The binder covers a surface of bacterial D-aminoacyl-tRNA deacylase built from the C-terminal strand, a neighboring helix and the loop that follows that helix. The strand offers backbone hydrogen-bonding groups and nonpolar side chains, the helix presents positive charges, and the loop mixes aliphatic residues with arginines. All structures and binding effects described here are inferred by computation, and none has been observed experimentally.

The target sequence is: MRVLLQRVRTASVEAGGEQVAKIGPGLLLLVGFGEADRGDWQSKIDRAAEKLVNLRVFANDRGRLDHSVVDIHGDILAVPQFTLYGKSHKGRRPDFTDAMDPAVASPAFDAFRTALESALGKTVPAGVFGAEMQVTLVNDGPLTLQFEF

The starting design, a minibinder of 87 residues, is: GIKVKFKRFGNILIFYFEDDNGDSIWVYFRVDEKDPEKFRESVEKAFEDAETIFKTFNGDDEDDEELEELIEELKEEFLEFLEELLR

Predicted starting complex, target first:
């Protein structure tokens, strides 16, 4: 399971020409499941949600990282992104064979969104699984983190 | 056991942490200071911020002392390397 985290001043998702999700200050999470997660993704999502929500990536009054997204009353926007399993080492065209089957990845993403909501204590807006999306964000920092669970 | 790695690539400081579960995180800091003292201050801040991120990612207070020691060792090695380059 891979997550790309960006600290944002704002983020939004459009699908089908309509804004389907928007947040202010908080975290944008791009979330991908790998084929290797097929047998155990359920055991990972609660641990991943807890770690991400409690991560201290927001500065205090002295400019030191000391606050989580909970501490700042921030939001999380979750976007399904199987292309985090993209490989280009065998040519110019990316290879995504390590990504989980969409039929399993869709309910895994929905369960992960529910786990994030439980850990955050509020609604987590999301992108649309399998849709073509336009993601707009203002990275705050910039600060971008990569995770493997 | 936990793992911590550090590398510099140009103006980018790269940190890696892996916990006992095999969960991992990559952290990247850009440091563009030309003044040597401000550069050193920015490097020390990057190591401090990485330590904060890794402790909260790990969540196991029992590892805090080991994590602090590993980060301090990497910082000291890097600062010694920088001092050799500035002779």
């Amino acid at each position: 399971m891979r997550v790309l985290l960006q600290r944002v001043r704002t983020a939004s998702v459009e699908a089908g020409g309509e804004q389907v999700a928007k947040i202010g200050p908080g975290l944008l999470l791009l979330v991908g499941f790998g084929e290797a997660d097929r047998g155990d993704w359920q055991s990972k999502i609660d641990r991943a949600a807890e770690k991400l929500v409690n991560l201290r990536v927001f500065a205090n009054d002295r400019g030191r990282l000391d606050h989580s997204v909970v501490d700042i009353h921030g939001d999380i926007l979750a976007v399904p992104q199987f292309t985090l399993y993209g490989k280009s080492h065998k040519g110019r065209r990316p290879d995504f064979t390590d990504a989980m089957d969409p039929a399993v990845a869709s309910p895994a993403f929905d369960a992960f969104r529910t786990a994030l909501e439980s850990a955050l204590g509020k609604t987590v807006p999301a992108g649309v699984f399998g849709a073509e999306m336009q993601v707009t964000l203002v990275n705050d920092g910039p600060l971008t983190l990569q995770f493997e669970f | 056991g936990i793992k911590v790695k550090f590398k510099r690539f140009g103006n980018i400081l790269i940190f890696y942490f892996e916990d006992d579960n095999g969960d991992s995180i990559w952290v990247y800091f850009r440091v563009d200071e030309k003044d040597p003292e401000k550069f050193r201050e920015s490097v020390e801040k990057a190591f401090e911020d990485a330590e904060t991120i890794f402790k909260t990612f790990n969540g196991d207070d029992e590892d805090d002392e080991e994590l602090e020691e590993l980060i301090e060792e990497l910082k000291e090695e890097f600062l010694e390397f920088l001092e050799e380059l500035l002779r």

The binder's third strand runs alongside the target's C-terminal strand, with binder S24 and W26 forming backbone hydrogen bonds to target E148 and Q146. Binder D19 and D23 face the target's basic helix at R47 and K51. The binder's first helix lies against the loop, which includes target L55, R56, V57, R64 and L65. Every mutation is in the binder, and each variant is built on and compared with the current lead, initially the starting design.

The variant D19V+I53T is predicted to bind far more weakly. Binder D19 forms a salt bridge with target K51, which valine only grazes. On the first helix, I53 rests against target V57 and L65, whereas the smaller, more polar threonine contacts L55 instead. Binder T56 also loses its hydrogen bond to the loop backbone, although D49 gains one. Both a charge pair and a nonpolar contact are given up, so the cost cannot be assigned to either mutation.

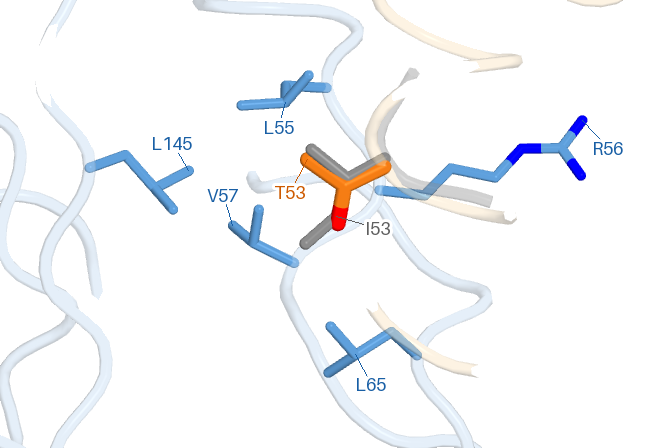
I53T among target L55, R56, V57, L65 and L145, with the old side chain in gray, the new one in orange and target residues in blue. These views use one predicted model apiece and draw its polar contacts as dashes; the discussion ignores those that don't recur across predictions.

With K45T+T56Y, predicted affinity decreases. Binder K45 donates a hydrogen bond to the backbone of target G63, which the shorter threonine no longer makes. Tyrosine at 56 still lies against target R56 but lacks the original threonine's hydrogen bond to that residue's backbone. Despite a new salt bridge from binder D49 to target R64, the helix appears less well seated, since T52 loses contact with target L65 and I53 with target V57.

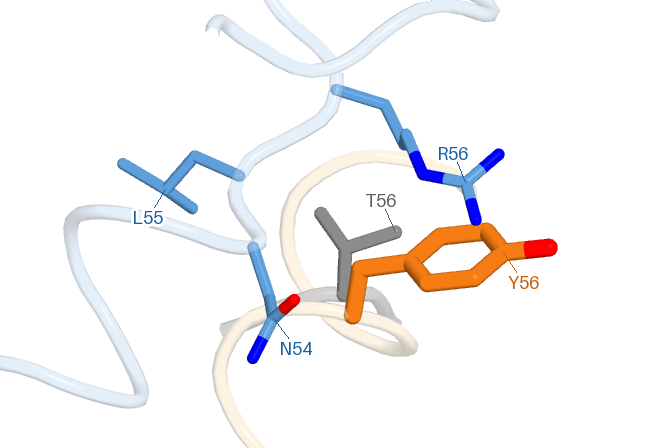
T56Y beside target N54, L55 and R56.

T56W+F57Y is strongly disfavored by the calculation. Binder F57 sits among target K51, L55, F147 and F149, and tyrosine retains those neighbors along with the backbone hydrogen bond to K51. Tryptophan at 56 touches target R56 without bonding to its backbone. These modest differences do not fully explain so large a drop, though added bulk or a hydroxyl in a mostly nonpolar pocket may contribute.

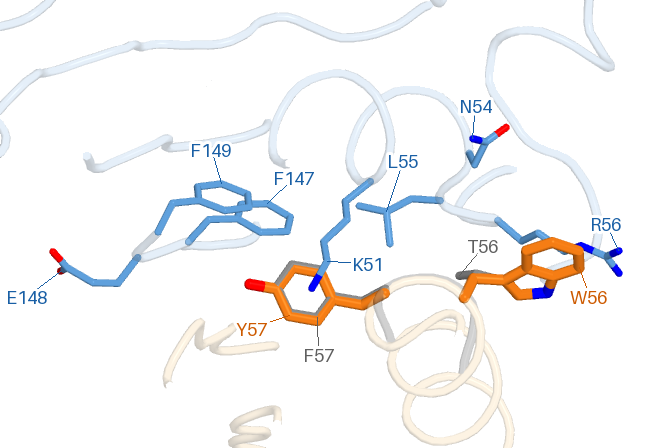
F57Y and T56W with target K51, N54, L55, R56, F147, E148 and F149.

S24G+D49P+I53V is expected to be a much weaker binder. Glycine at 24 keeps the backbone pairing with target E148, and proline at 49 still meets target L65. Valine at 53, one carbon shorter than isoleucine, only brushes the target V57 and L65 side chains that I53 contacts firmly. Glycine tends to destabilize strands and proline disrupts helices, so the binder's own fold may suffer as well as its fit.

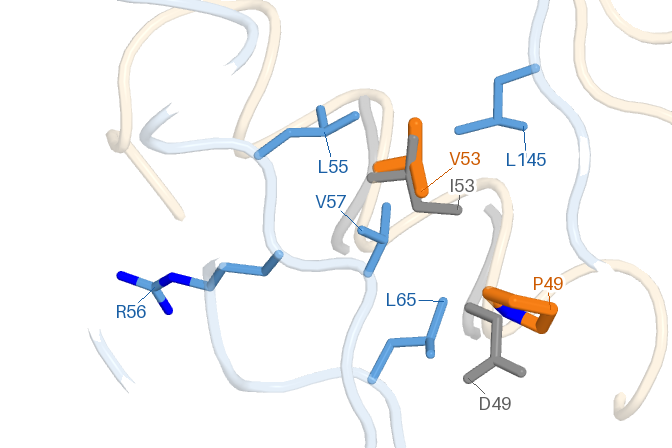
I53V and D49P near target L55, R56, V57, L65 and L145.

D23M+K45Q comes out behind in the prediction. Binder D23, on the third strand, forms salt bridges with both target R47 and K51. Methionine lies against those residues and keeps the contact with target F149, but it cannot offset their positive charge. Glutamine at 45 loses the hydrogen bond to target G63. The result suggests that nonpolar contact is a poor substitute for these polar interactions.

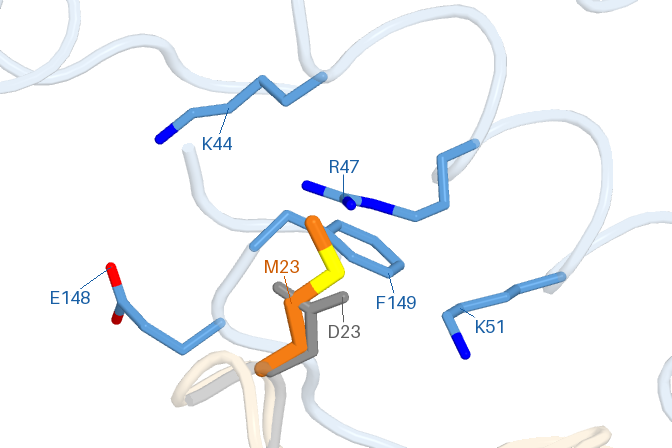
D23M with target K44, R47, K51, E148 and F149.

The calculation disfavors D49W+T52L. Binder D49 and T52 both touch target L65 from the first helix, and larger hydrophobic residues might seem suited to a leucine. Tryptophan does keep that contact, but leucine at 52 hardly reaches the target. Binder I53 also separates from target V57, and binder F57 from target L55, which suggests that the extra bulk shifts the helix against the loop.

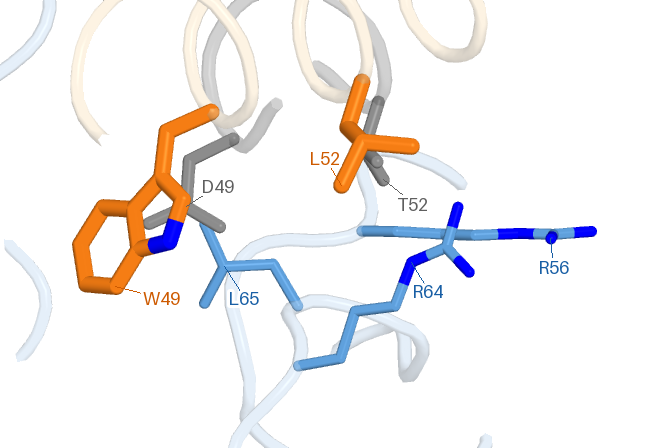
T52L and D49W near target R56, R64 and L65.

For D23R+W26H+I53M, predicted affinity falls sharply. The binder cannot be placed on the target reliably, so there are no new contacts to interpret. Arginine at 23 would put a positive charge where aspartate pairs with target R47 and K51, making repulsion a plausible cause. The variant also replaces the tryptophan lying against target Q146 and the isoleucine against target V57 and L65.

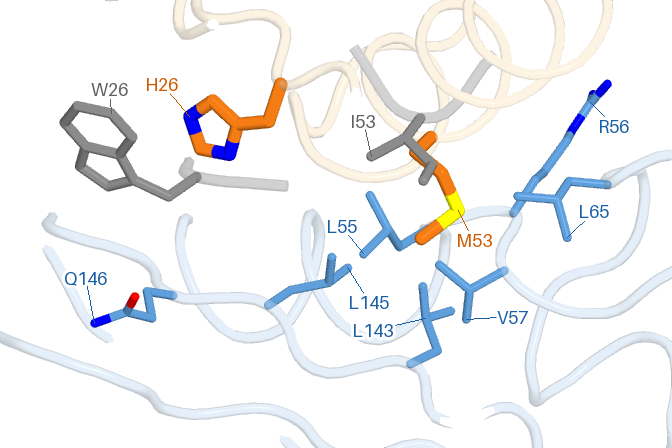
I53M and W26H, overlaid on the earlier design's pose, with target L55, R56, V57, L65, L143, L145 and Q146.

N21Q+D23Q+I25Y falls far behind in the prediction, and its position on the target is likewise uncertain. In the current lead, binder N21 sits in a loop at the fringe of target R47, while I25 lies against target L145 and F147. Glutamine at 23 removes the charge facing the basic helix, and tyrosine may be too large for the space at 25. Neither explanation is tested separately.

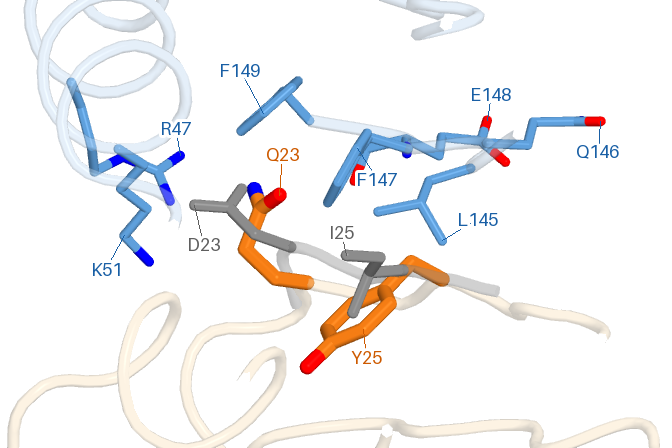
D23Q and I25Y with target R47, K51 and the strand from L145 to F149.

D49E+T56I+F57M is predicted to bind much more weakly, with no dependable binding arrangement. All three mutations lie on the binder's first helix. Glutamate lengthens the side chain beside target L65, isoleucine lacks a hydroxyl to offer the backbone of target R56, and methionine replaces the ring beside target F147 and F149. Together they may undermine the helix's hold on the target.

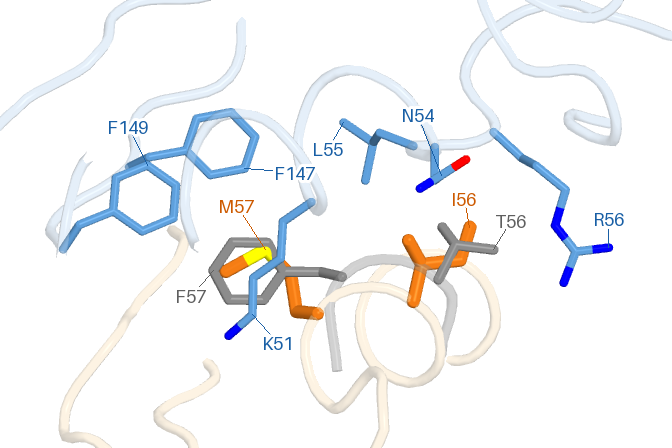
F57M and T56I with target K51, N54, L55, R56, F147 and F149.

A large decrease in predicted affinity accompanies V27N+E48Y+F57M. Methionine at 57 still contacts target K51 and F147 but loses L55 and F149, so it seems to fill the pocket less completely than phenylalanine. Tyrosine at 48 exchanges a salt bridge with target R64 for simple contact, and asparagine at 27 sets a polar amide against target L145. Binder T56 also shifts from target R56 toward N54 and L55, losing its hydrogen bond.

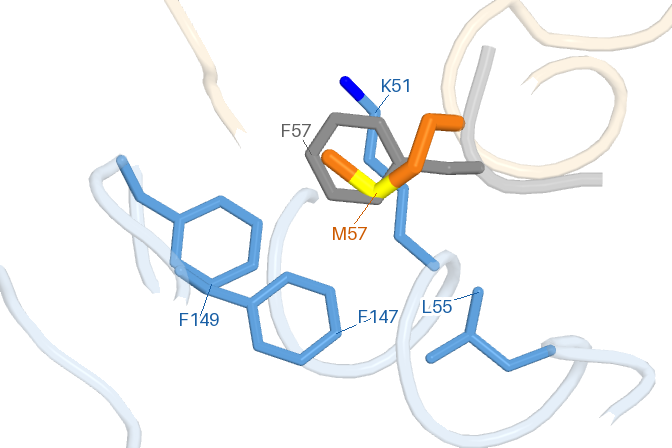
F57M among target K51, L55, F147 and F149.

S24T+W26I+T56S is predicted to bind more tightly. The new residues at 24 and 26 preserve the backbone hydrogen bonds to target E148 and Q146, although isoleucine gives up the tryptophan's side-chain contact with Q146. Both are beta-branched and may stabilize the pairing strand. Serine at 56 keeps the hydrogen bond to the backbone of target R56 and adds contact with target L55, perhaps because it can sit closer to the loop. Their separate contributions are unknown, and all three mutations are carried forward as the current lead.

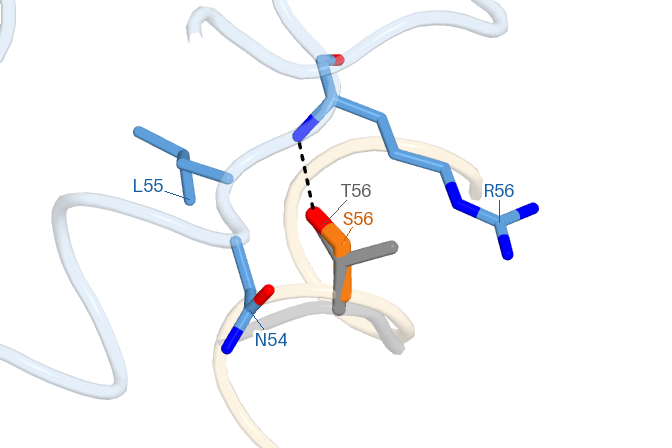
T56S beside target N54, L55 and R56.

Against this new reference, D23N+S56E is expected to be a far weaker binder, and no trustworthy model of the complex emerges. Asparagine is close to aspartate in shape but lacks the charge that pairs with target R47 and K51. Glutamate at 56 might appear complementary to target R56, yet the serine it replaces bonds to that residue's backbone, a role for which a long acidic side chain is probably ill suited.

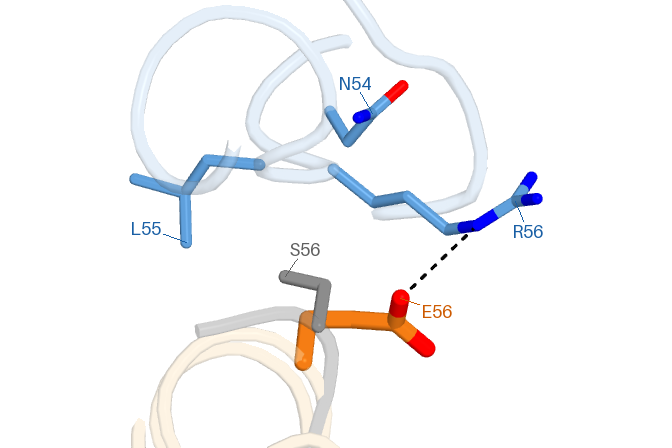
S56E beside target N54, L55 and R56.

D19Q+I25L leaves predicted affinity essentially unchanged. Glutamine at 19, on the binder's second strand, converts the salt bridge with target K51 into a hydrogen bond. Leucine at 25 touches both target L145 and F147, whereas isoleucine in the current lead contacts F147 alone. The mutations may offset each other, or the charge at 19 may be dispensable while D23 remains. Neither is retained.

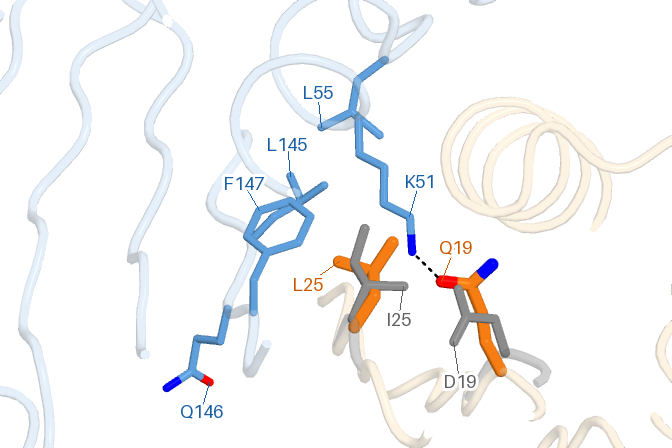
I25L and D19Q with target K51, L55, L145, Q146 and F147.

With I25V+F29L, predicted affinity increases. Valine at 25 maintains the contact with target F147 using a smaller side chain. Binder F29, further along the same strand, has no consistent target contact, and leucine there only skims target L143. Binder I53, however, now reaches target L145. The two smaller residues may let the binder's helix and strand settle more closely around the target, though this is an indirect inference. Both mutations join the current lead.

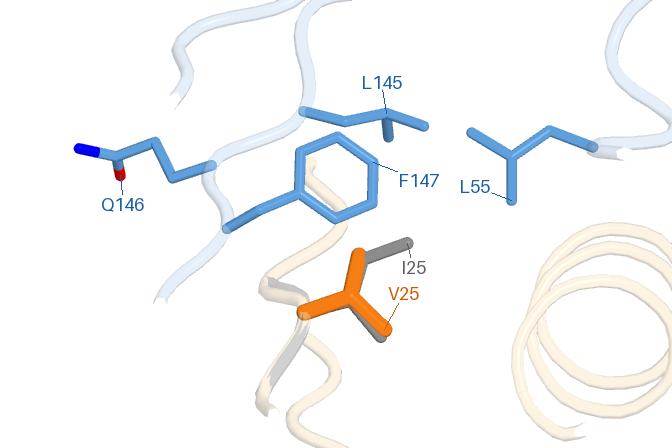
I25V with target L55, L145, Q146 and F147.

N21E+Y28H comes out about level in the prediction. Binder N21 lies against target R47, and glutamate there forms salt bridges with both R47 and K51. Histidine at 28, meanwhile, loses the tyrosine's hydrogen bond and close contact with target Q146, while binder V25 gains contact with target L145. Gains and losses may cancel, or these exposed positions may matter little. The current lead is kept.

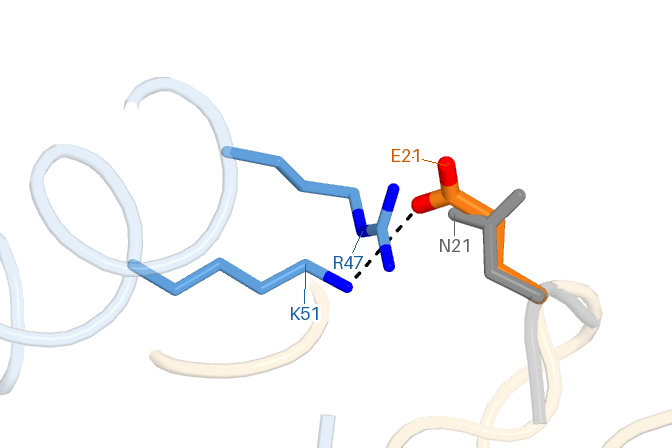
N21E facing target R47 and K51.

The calculation neither favors nor disfavors V27A+Y28F+F81E. Alanine at 27 retains only marginal contact with target L145, and phenylalanine at 28 lacks the hydroxyl for bonding to target Q146. Binder I53 also loses contact with target V57. Position 81, on the binder's second helix, stays clear of the interface. The contacts do not explain why these losses are tolerated, and the mutations are not adopted.

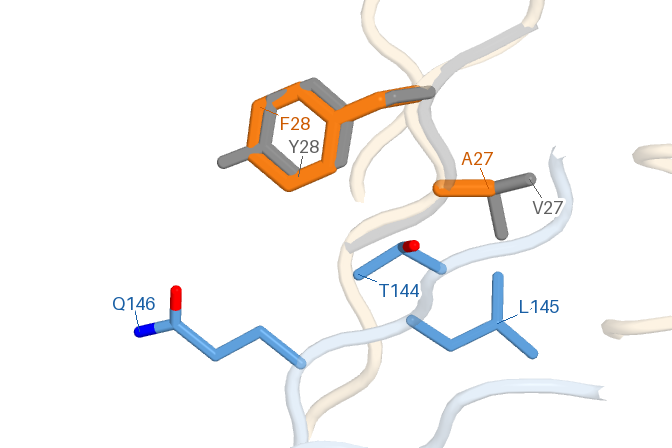
Y28F and V27A beside target T144, L145 and Q146.

The best design overall carries S24T+I25V+W26I+F29L+T56S. It is predicted to bind much more tightly than the starting design, and its interface is modelled with confidence.

Its sequence is: GIKVKFKRFGNILIFYFEDDNGDTVIVYLRVDEKDPEKFRESVEKAFEDAETIFKSFNGDDEDDEELEELIEELKEEFLEFLEELLR

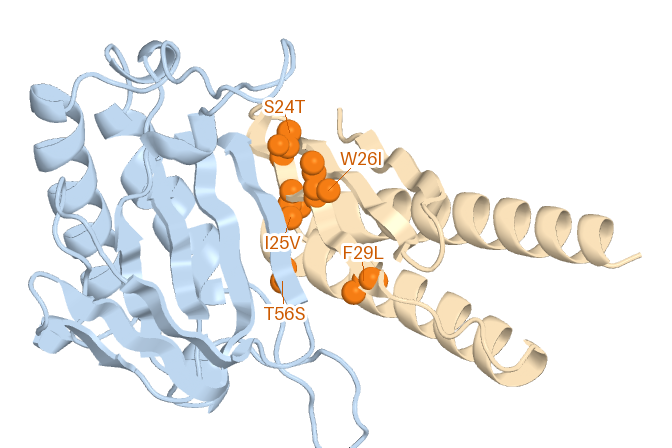
The final complex, with the target in pale blue, the binder in pale orange and side chains that differ from the start as orange spheres.

Because every variant combines mutations, the preferences at individual positions remain inferences. The predictions favor a binder strand that pairs with target Q146 and E148, with beta-branched residues at binder positions 24 and 26 and a compact aliphatic residue at 25 against target F147. They favor aspartate at 23, facing target R47 and K51, since every variant that replaces it is predicted to bind more weakly. On the first helix, they favor isoleucine at 53 against target V57, L65 and L145, a small hydroxyl-bearing residue at 56 for the backbone of target R56, and phenylalanine at 57 among target K51, L55, F147 and F149.

Binder positions 19, 21, 27 and 28 tolerate some substitutions in the calculation. The changes to avoid, on these predictions, are neutral or positive residues at 23, large residues at 56, replacement of I53 or F57, and proline or added bulk where the binder's helix meets target L65.